# Redesigning a minibinder against a ROK family protein

The surface that this binder covers is mostly greasy. Exposed hydrophobic side chains on the target's helices form its centre, a strand edge and several loops border it, and charged residues are scattered around the rim. The target is a ROK family protein from an unclassified *Paenibacillus*, and the chain shown may be only one domain of it. The family is known for sugar kinases and transcriptional repressors.

Target sequence: MSLTLGTGLGSAFIDRALILNEGPGVPEDGWLFDKPFLESTIDNVFSRRGILRLAEQMGALEKGMDVKDLADQARNGNSLCCKVFEEFGTRLARMLKSYVIDYQPNRIVIGGQIAKSIDLFSPALQKGLADSSIGIFTSENVFEHTLIGISRLFDDSLGFN

Starting binder, 64 residues: SRQPASVEMEIKKDGTVIVTGYYDDGEYVEKTKFTAEELIKLLIDLKENDESVFLQLSLMILDA

A model of the two together, with the target as the first chain:
């Protein structure tokens, strides 16, 4: 399963070498973005505008702040900014849980600009999913693993099939 | 040139790797017989230019 978290939310559901457009825990066409969540849409909640709105509602947003500024303050020990990312991760887990229970992914890879803050929200995400069999990755982690995967995929080209 | 909106991958019994890219209008392109080097170059390009397709192909390789 892949998510891109930026100006909006993108999703893809993968089974082995195939993109899924239907099936257990898979929304129509694999699209999460337009589905309802918190009397809003998933796209509106899990986006740049969504996290900035959450920060404002929690009293952590100062004039001119972007997601990077919130993340910098959280890493410097600002407790309200930390709680914004914890709540974002908890909400993300709650949204995903009904899909992943039936779809059963091995991996969730998270990209986009908000994924640069994954260290701040992934503990709450992992806790909320409550399934240690699901690996959480970013574009950088997954790239390193994929290079190893390619190496293994083509080692059999030396006649070891 | 135009970038695909999504990809699929097939590994044949003879070790041939096929990657099919789909555009947003349903047109597609196939490439057969990827070397490891060609597949790595494709991933590097996708990671820089189309992260969503990069993540899709990466998941397919890891599940192979």
């Amino acid at each position: 399963m892949s998510l891109t978290l930026g100006t909006g939310l993108g999703s893809a559901f993968i089974d082995r070498a195939l993109i899924l457009n239907e099936g257990p825990g898979v929304p129509e066409d694999g699209w999460l973005f337009d589905k309802p969540f918190l009397e809003s849409t998933i796209d509106n909640v899990f986006s740049r505008r969504g996290i900035l709105r959450l920060a404002e509602q929690m009293g952590a947003l100062e004039k001119g702040m972007d997601v990077k500024d919130l993340a910098d303050q959280a890493r410097n020990g600002n407790s309200l900014c930390c709680k914004v990312f914890e709540e974002f991760g908890t909400r993300l887990a709650r949204m995903l849980k009904s899909y992943v229970i039936d779809y059963q992914p091995n991996r969730i890879v998270i990209g986009g600009q908000i994924a640069k803050s994954i260290d701040l929200f992934s503990p709450a995400l992992q806790k909320g999913l409550a399934d240690s069999s699901i690996g959480i990755f970013t574009s950088e982690n997954v790239f390193e693993h994929t290079l190893i995967g390619i190496s293994r995929l083509f080692d059999d080209s030396l006649g070891f099939n | 040139s135009r970038q695909p909106a999504s990809v699929e991958m097939e590994i044949k019994k003879d070790g041939t790797v096929i990657v099919t890219g789909y555009y947003d209008d349903g047109e597609y392109v196939e490439k057969t017989k990827f070397t490891a080097e060609e597949l790595i170059k494709l991933l590097i390009d996708l990671k820089e230019n189309d992260e969503s397709v990069f993540l899709q192909l990466s998941l397919m390789i890891l599940d192979a």

Every structure and every outcome below was computed by a predictive model; no binding was measured.

In the starting model, the binder's first helix lay along the target's Phe143, Thr146, Leu147 and Ile150. Its second helix reached from that patch to Ser2, Ile14, Arg107 and Val109, and its two strands sat near Ala17, Leu153 and Phe154. Each variant was built on the parent, meaning the best design so far.

## Phenylalanine in place of Leu62

Leu62, near the end of the binder's second helix, packed on the target's Arg107 and His145. With phenylalanine in its place, the binder appeared to underperform the parent in the prediction, so leucine was kept. Phe62 held both contacts and added Phe137 and Val142. The larger ring was possibly too bulky for the site, despite its wider reach.

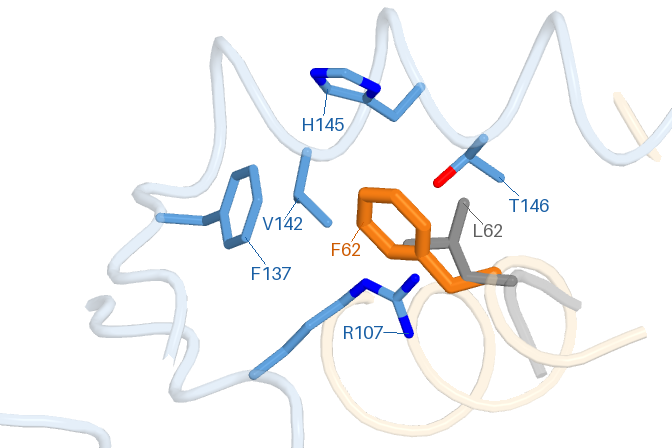
Phenylalanine in place of Leu62, near the target's Arg107, Phe137, Val142, His145 and Thr146; old side chain gray, new one orange, target residues blue. Dashes in these pictures mark polar contacts in a single prediction; the text goes by what most predictions agree on, which may be fewer bonds.

## Arginine in place of Ile11

Ile11, in the binder's first strand, packed on the target's Leu153. Benchmarked against the parent, the arginine variant ranked higher for predicted binding, and it became the new parent. Arg11 still packed on Leu153, and its side chain gained a hydrogen bond to that residue's backbone. Binder Met9 also came to rest on Leu153. Arginine probably suited the spot because it pairs a long aliphatic stem with a polar end.

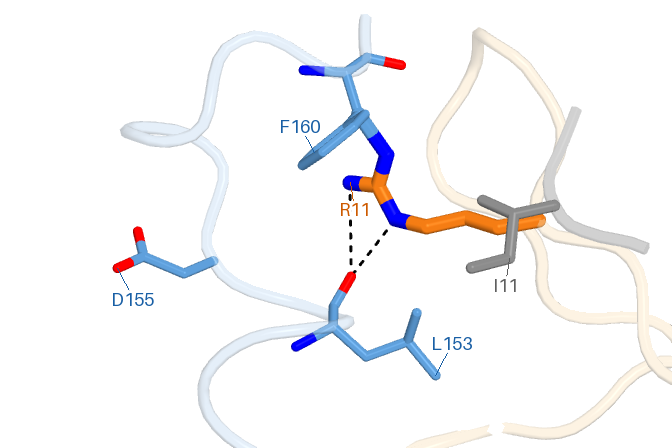
Arginine in place of Ile11, near the target's Leu153, Asp155 and Phe160.

## Tryptophan in place of Met60

Met60, in the second helix, packed on the target's Ile14, Ala17 and Ile19. For the tryptophan variant, binding to the target probably deteriorated, and by a large margin; methionine stayed. Trp60 packed on Arg16 and Ala17 and hydrogen-bonded to the backbone of Arg16, but contact with both isoleucines was gone. Binder Glu8, Met9 and Gln56 each lost a contact as well. The likely reason is size: the indole seems too large for this site.

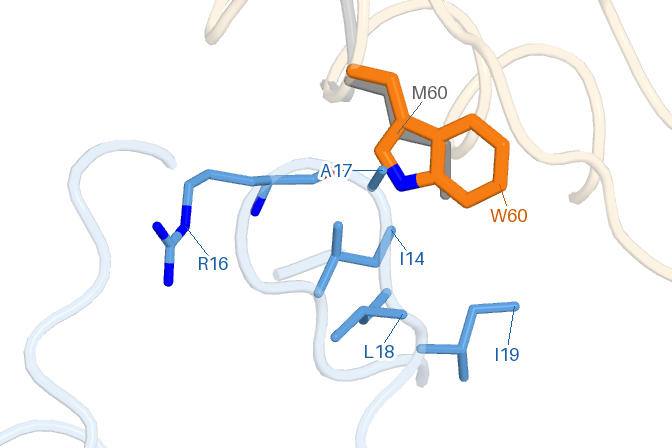
Tryptophan in place of Met60, near the target's Ile14, Arg16, Ala17, Leu18 and Ile19.

## Lysine in place of Phe34

Phe34 sat in a binder loop and only grazed the target's Phe154. The predicted effect of lysine on binding was positive, and Lys34 was carried forward with Arg11. The contacts do not explain this: Lys34 grazed Phe154 just as lightly, while Gln56 lost Ile19 and Leu59 lost Arg107. One possibility is that a charged residue is simply more at ease than an aromatic one in a position so little buried.

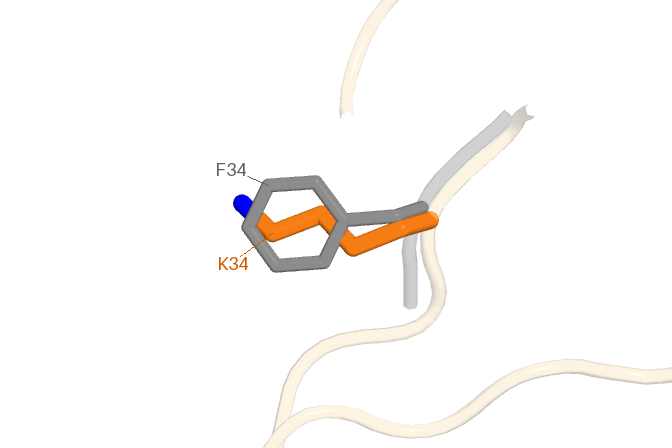
Lysine in place of Phe34, with no target residue close enough to be drawn.

## Valine in place of Gly15

Gly15, in the binder's second strand, had no steady contact with the target. According to the prediction, valine made the binder much worse at holding the target, and glycine was retained. Val15 did pack on Leu153 and Phe154, and Leu59 regained Arg107. Against that, Glu8 lost its contacts with Leu18 and Ile19, and Met9 lost Leu153. The added bulk may have disturbed the neighboring strand.

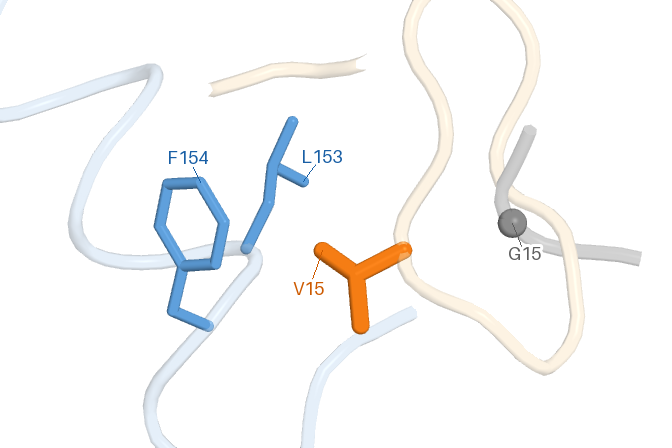
Valine in place of Gly15, near the target's Leu153 and Phe154, with the old binder laid onto the new pose.

## Methionine in place of Leu62

This substitution returned to Leu62, which still packed on the target's Arg107 and His145. Following the change to methionine, predicted binding to the target was reduced, and the parent stood. Met62 kept the old contacts and, as Phe62 had, added Phe137 and Val142. Elsewhere, Lys47 lost Phe143 and Asp63 lost Arg16. A longer side chain, even a flexible and hydrophobic one, seems to fit less well here than leucine.

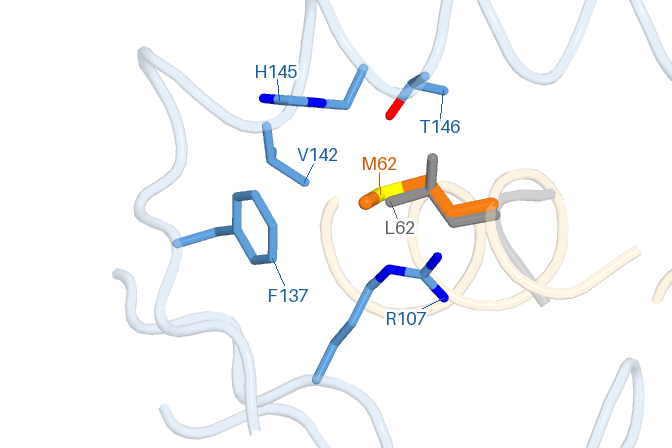
Methionine in place of Leu62, near the target's Arg107, Phe137, Val142, His145 and Thr146.

## Methionine in place of Glu8

Glu8, in the first strand, packed on the target's Leu18, and its side chain hydrogen-bonded to the backbone of Ile19. With methionine there instead, the binder was predicted to fall behind the parent, and Glu8 was kept. Met8 made only glancing contact with Ala17 and Leu18. Its side chain cannot replace the carboxylate's hydrogen bond, which probably accounts for at least part of the loss.

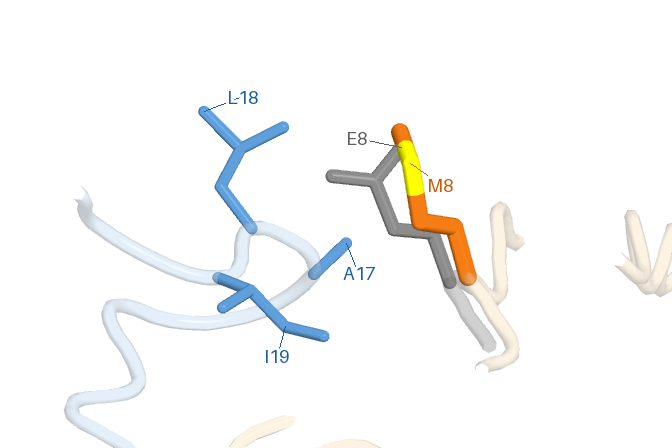
Methionine in place of Glu8, near the target's Ala17, Leu18 and Ile19.

## Phenylalanine in place of Leu62, with Arg11 and Lys34 present

The first substitution was repeated on the newer parent, where Leu62 again packed on Arg107 and His145. Benchmarked against that parent, the phenylalanine variant ranked far lower for predicted binding, and Leu62 remained. Phe62 again added Phe137 and Val142. Arg11 even gained packing and a backbone hydrogen bond at the target's Phe160, though Asp63 lost Arg16. As before, excess size is the simplest explanation.

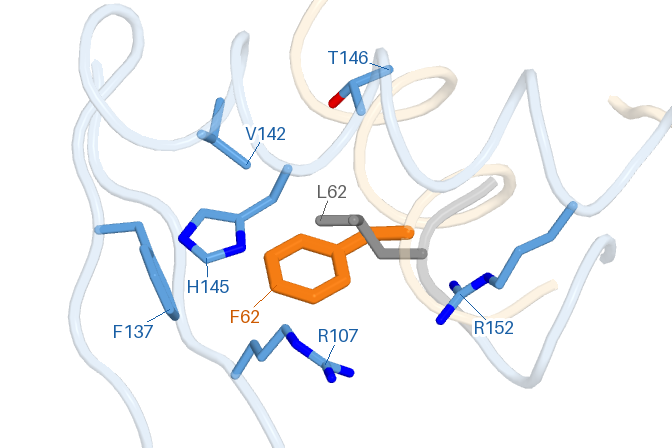
Phenylalanine in place of Leu62 on the newer parent, near the target's Arg107, Phe137, Val142, His145, Thr146 and Arg152.

## Asparagine in place of Leu39 and tryptophan in place of Asp63

Leu39, in the first helix, packed on the target's Ile150. Asp63, near the end of the second, packed on Arg16 and formed a salt bridge with Arg107. For the double variant, binding to the target probably deteriorated sharply, and neither substitution was kept. The model could no longer place the binder reliably, so no new contacts can be read. One change removed a hydrophobic side chain and the other a negative charge, but nothing here separates their effects.

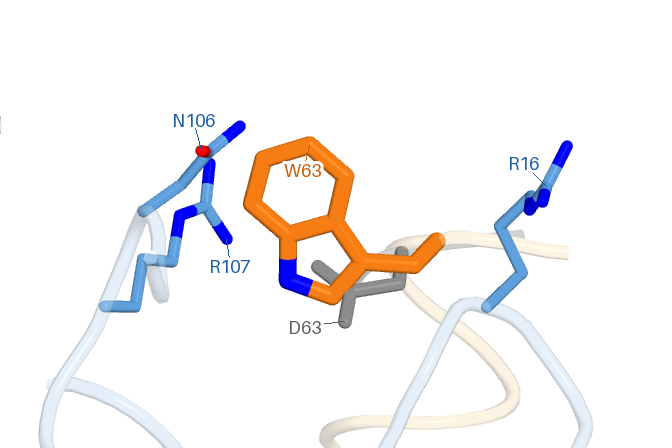
Tryptophan in place of Asp63, from the double variant, near the target's Arg16, Asn106 and Arg107.

## Glutamate in place of Leu62

Leu62 still packed on Arg107 and His145. The predicted effect of glutamate on binding was strongly negative, and leucine stayed once more. Glu62 nevertheless formed salt bridges with Arg107 and Arg152 and a hydrogen bond to the backbone of Thr146. Those new polar contacts evidently did not make up for the loss of leucine, perhaps because burying a charge is costly.

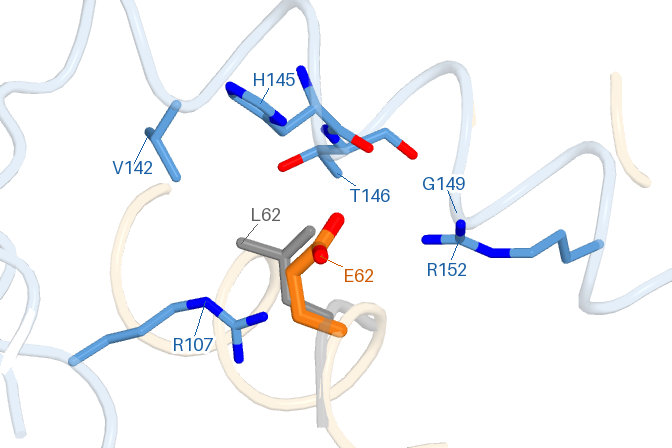
Glutamate in place of Leu62, near the target's Arg107, Val142, His145, Thr146, Gly149 and Arg152.

## Glutamine in place of Leu43

Leu43, in the first helix, packed on the target's Thr146 and Ile150. According to the prediction, glutamine made the binder far worse at holding the target, and Leu43 was kept. No dependable placement of the binder emerged, so there were no new contacts to compare. A polar amide is probably a poor partner for Ile150.

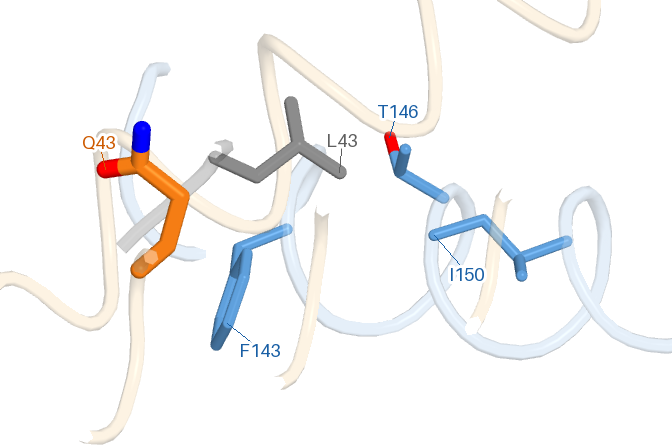
Glutamine in place of Leu43, near the target's Phe143, Thr146 and Ile150, with the variant laid onto the parent's pose.

## Phenylalanine in place of Leu43

The same leucine, resting on Thr146 and Ile150, was next exchanged for an aromatic residue. Following this substitution, predicted binding to the target was greatly reduced, and the parent was unchanged. Again the modelled pose was too uncertain to interpret. Phenylalanine is hydrophobic, so polarity cannot be the fault here; its larger size may be.

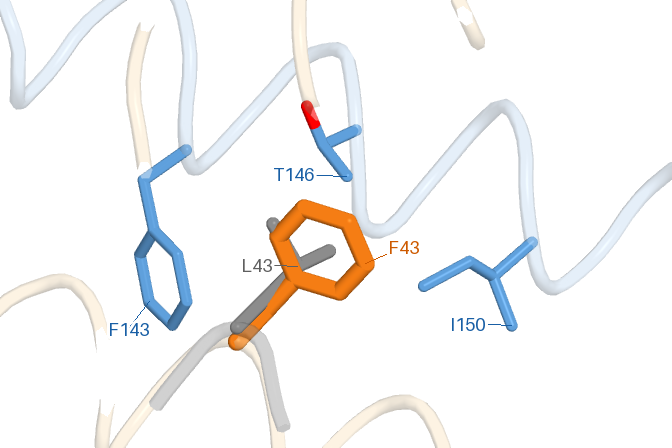
Phenylalanine in place of Leu43, near the target's Phe143, Thr146 and Ile150.

## Glutamine in place of Phe54

Phe54, in the second helix, packed on the target's Ser139, Val142 and Phe143. With glutamine in place, the binder appeared to underperform the parent by a wide margin in the prediction, and Phe54 was retained. The binder's position became uncertain, leaving no contacts to read. Losing a large aromatic surface beside Val142 and Phe143 is the probable cause.

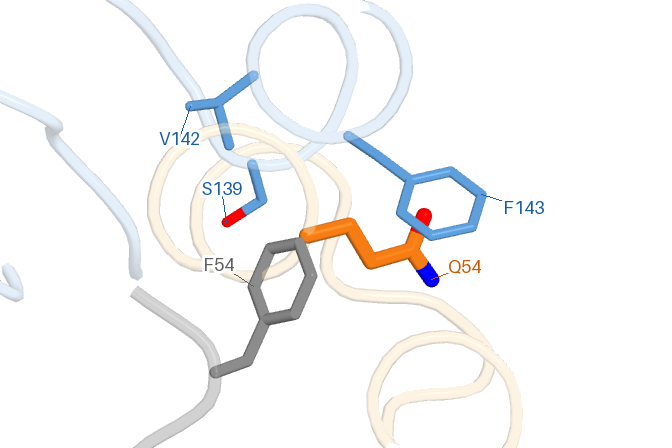
Glutamine in place of Phe54, near the target's Ser139, Val142 and Phe143, with the variant laid onto the parent's pose.

## Glutamine in place of Ile61

Ile61, also in the second helix, packed on the target's Thr146, Gly149 and Ile150. Benchmarked against the parent, the glutamine variant ranked far lower for predicted binding, and isoleucine stayed. Here too the model settled on no trustworthy arrangement. Glutamine's polarity is probably ill suited to a contact made largely through hydrophobic surface.

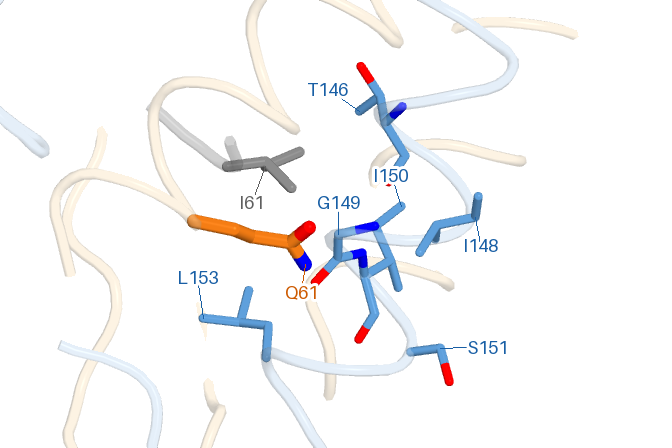
Glutamine in place of Ile61, near the target's Thr146, Ile148, Gly149, Ile150, Ser151 and Leu153, with the variant laid onto the parent's pose.

## Phenylalanine in place of both Leu43 and Leu55

Leu43 packed on Thr146 and Ile150; Leu55, in the second helix, packed on the target's Ser2, Val109 and Ser139. For this double variant, binding to the target probably deteriorated severely, and both leucines were kept. The binder could not be positioned with any certainty. Phe43 alone had already brought a large predicted loss, so this result says little about Phe55.

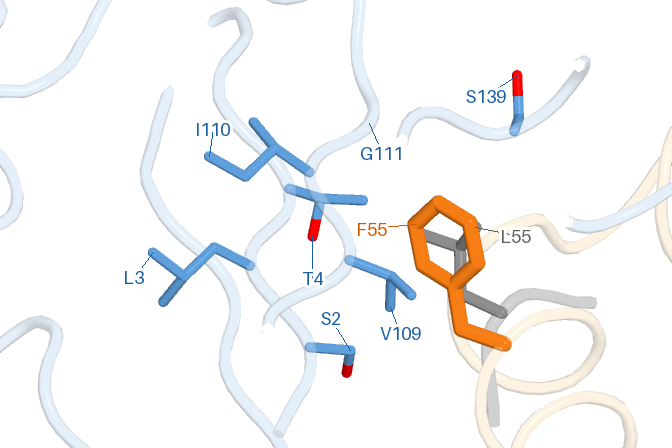
Phenylalanine in place of Leu55, from the double variant, near the target's Ser2, Leu3, Thr4, Val109, Ile110, Gly111 and Ser139.

## Isoleucine in place of Leu55 and threonine in place of Asp63

Leu55 packed on Ser2, Val109 and Ser139, while Asp63 packed on Arg16 and paired with Arg107. The predicted effect of the two substitutions together was positive, and both were carried forward. Ile55 kept all of leucine's contacts. Thr63 gave up the salt bridge but packed on Asp15, formed a backbone-to-backbone hydrogen bond with Arg16, and hydrogen-bonded through its side chain to the backbones of Arg16 and Ala17. Ser58 gained a hydrogen bond to Thr146, whereas Glu8 lost Leu18 and Ile19. Removing a negative charge near Asp15 may have helped, but the two changes were not tested apart.

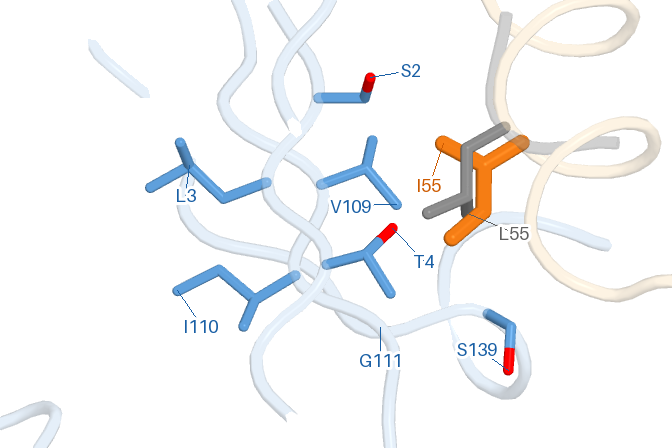
Isoleucine in place of Leu55, from the double variant, near the target's Ser2, Leu3, Thr4, Val109, Ile110, Gly111 and Ser139.

## The final design

The best design overall was this last variant, carrying Arg11, Lys34, Ile55 and Thr63. It was predicted to bind far better than the starting binder. In its model, Arg11 also formed a salt bridge with the target's Asp156.

Final binder: SRQPASVEMERKKDGTVIVTGYYDDGEYVEKTKKTAEELIKLLIDLKENDESVFIQLSLMILTA

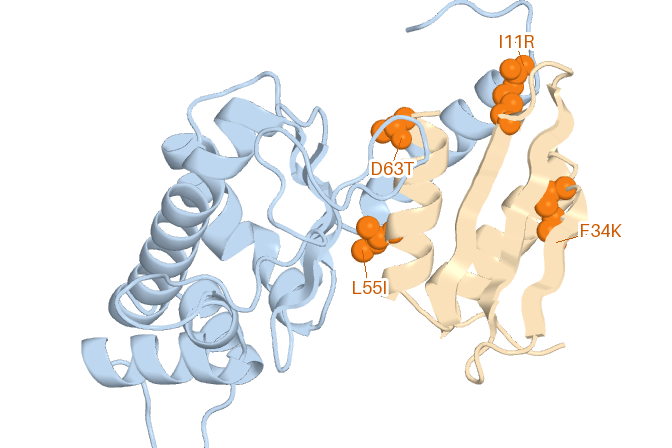
The whole final complex, target pale blue and binder pale orange, with the side chains that differ from the start as orange spheres.

## What this target wants from a binder

The predictions favor a hydrophobic core with closely matched sizes. Against Thr146 and Ile150, position 43 favored leucine over both glutamine and phenylalanine, and position 61 favored isoleucine over glutamine. Position 54 favored phenylalanine over glutamine beside Val142 and Phe143. Position 62, facing Arg107 and His145, favored leucine over phenylalanine, methionine and glutamate, even though each of these made additional contacts. More contact is therefore not a safe guide to better predicted binding. Position 60 favored methionine over tryptophan near Ile14 and Ile19.

Around the rim, polar groups can pay off. Arginine at position 11 was favored beside Leu153, and lysine was favored at the barely buried position 34, for reasons the contacts leave open. Position 15 is best left as glycine. Glutamate was preferred to methionine at position 8, yet the final model did without its contacts, so their importance is uncertain.

Isoleucine at 55 and threonine at 63 are supported only as a pair, and the separate effects of asparagine at 39 and tryptophan at 63 remain unknown. Overall, the predictions advise against polar replacements in the core, oversized side chains in its snug sites, and added bulk at Gly15.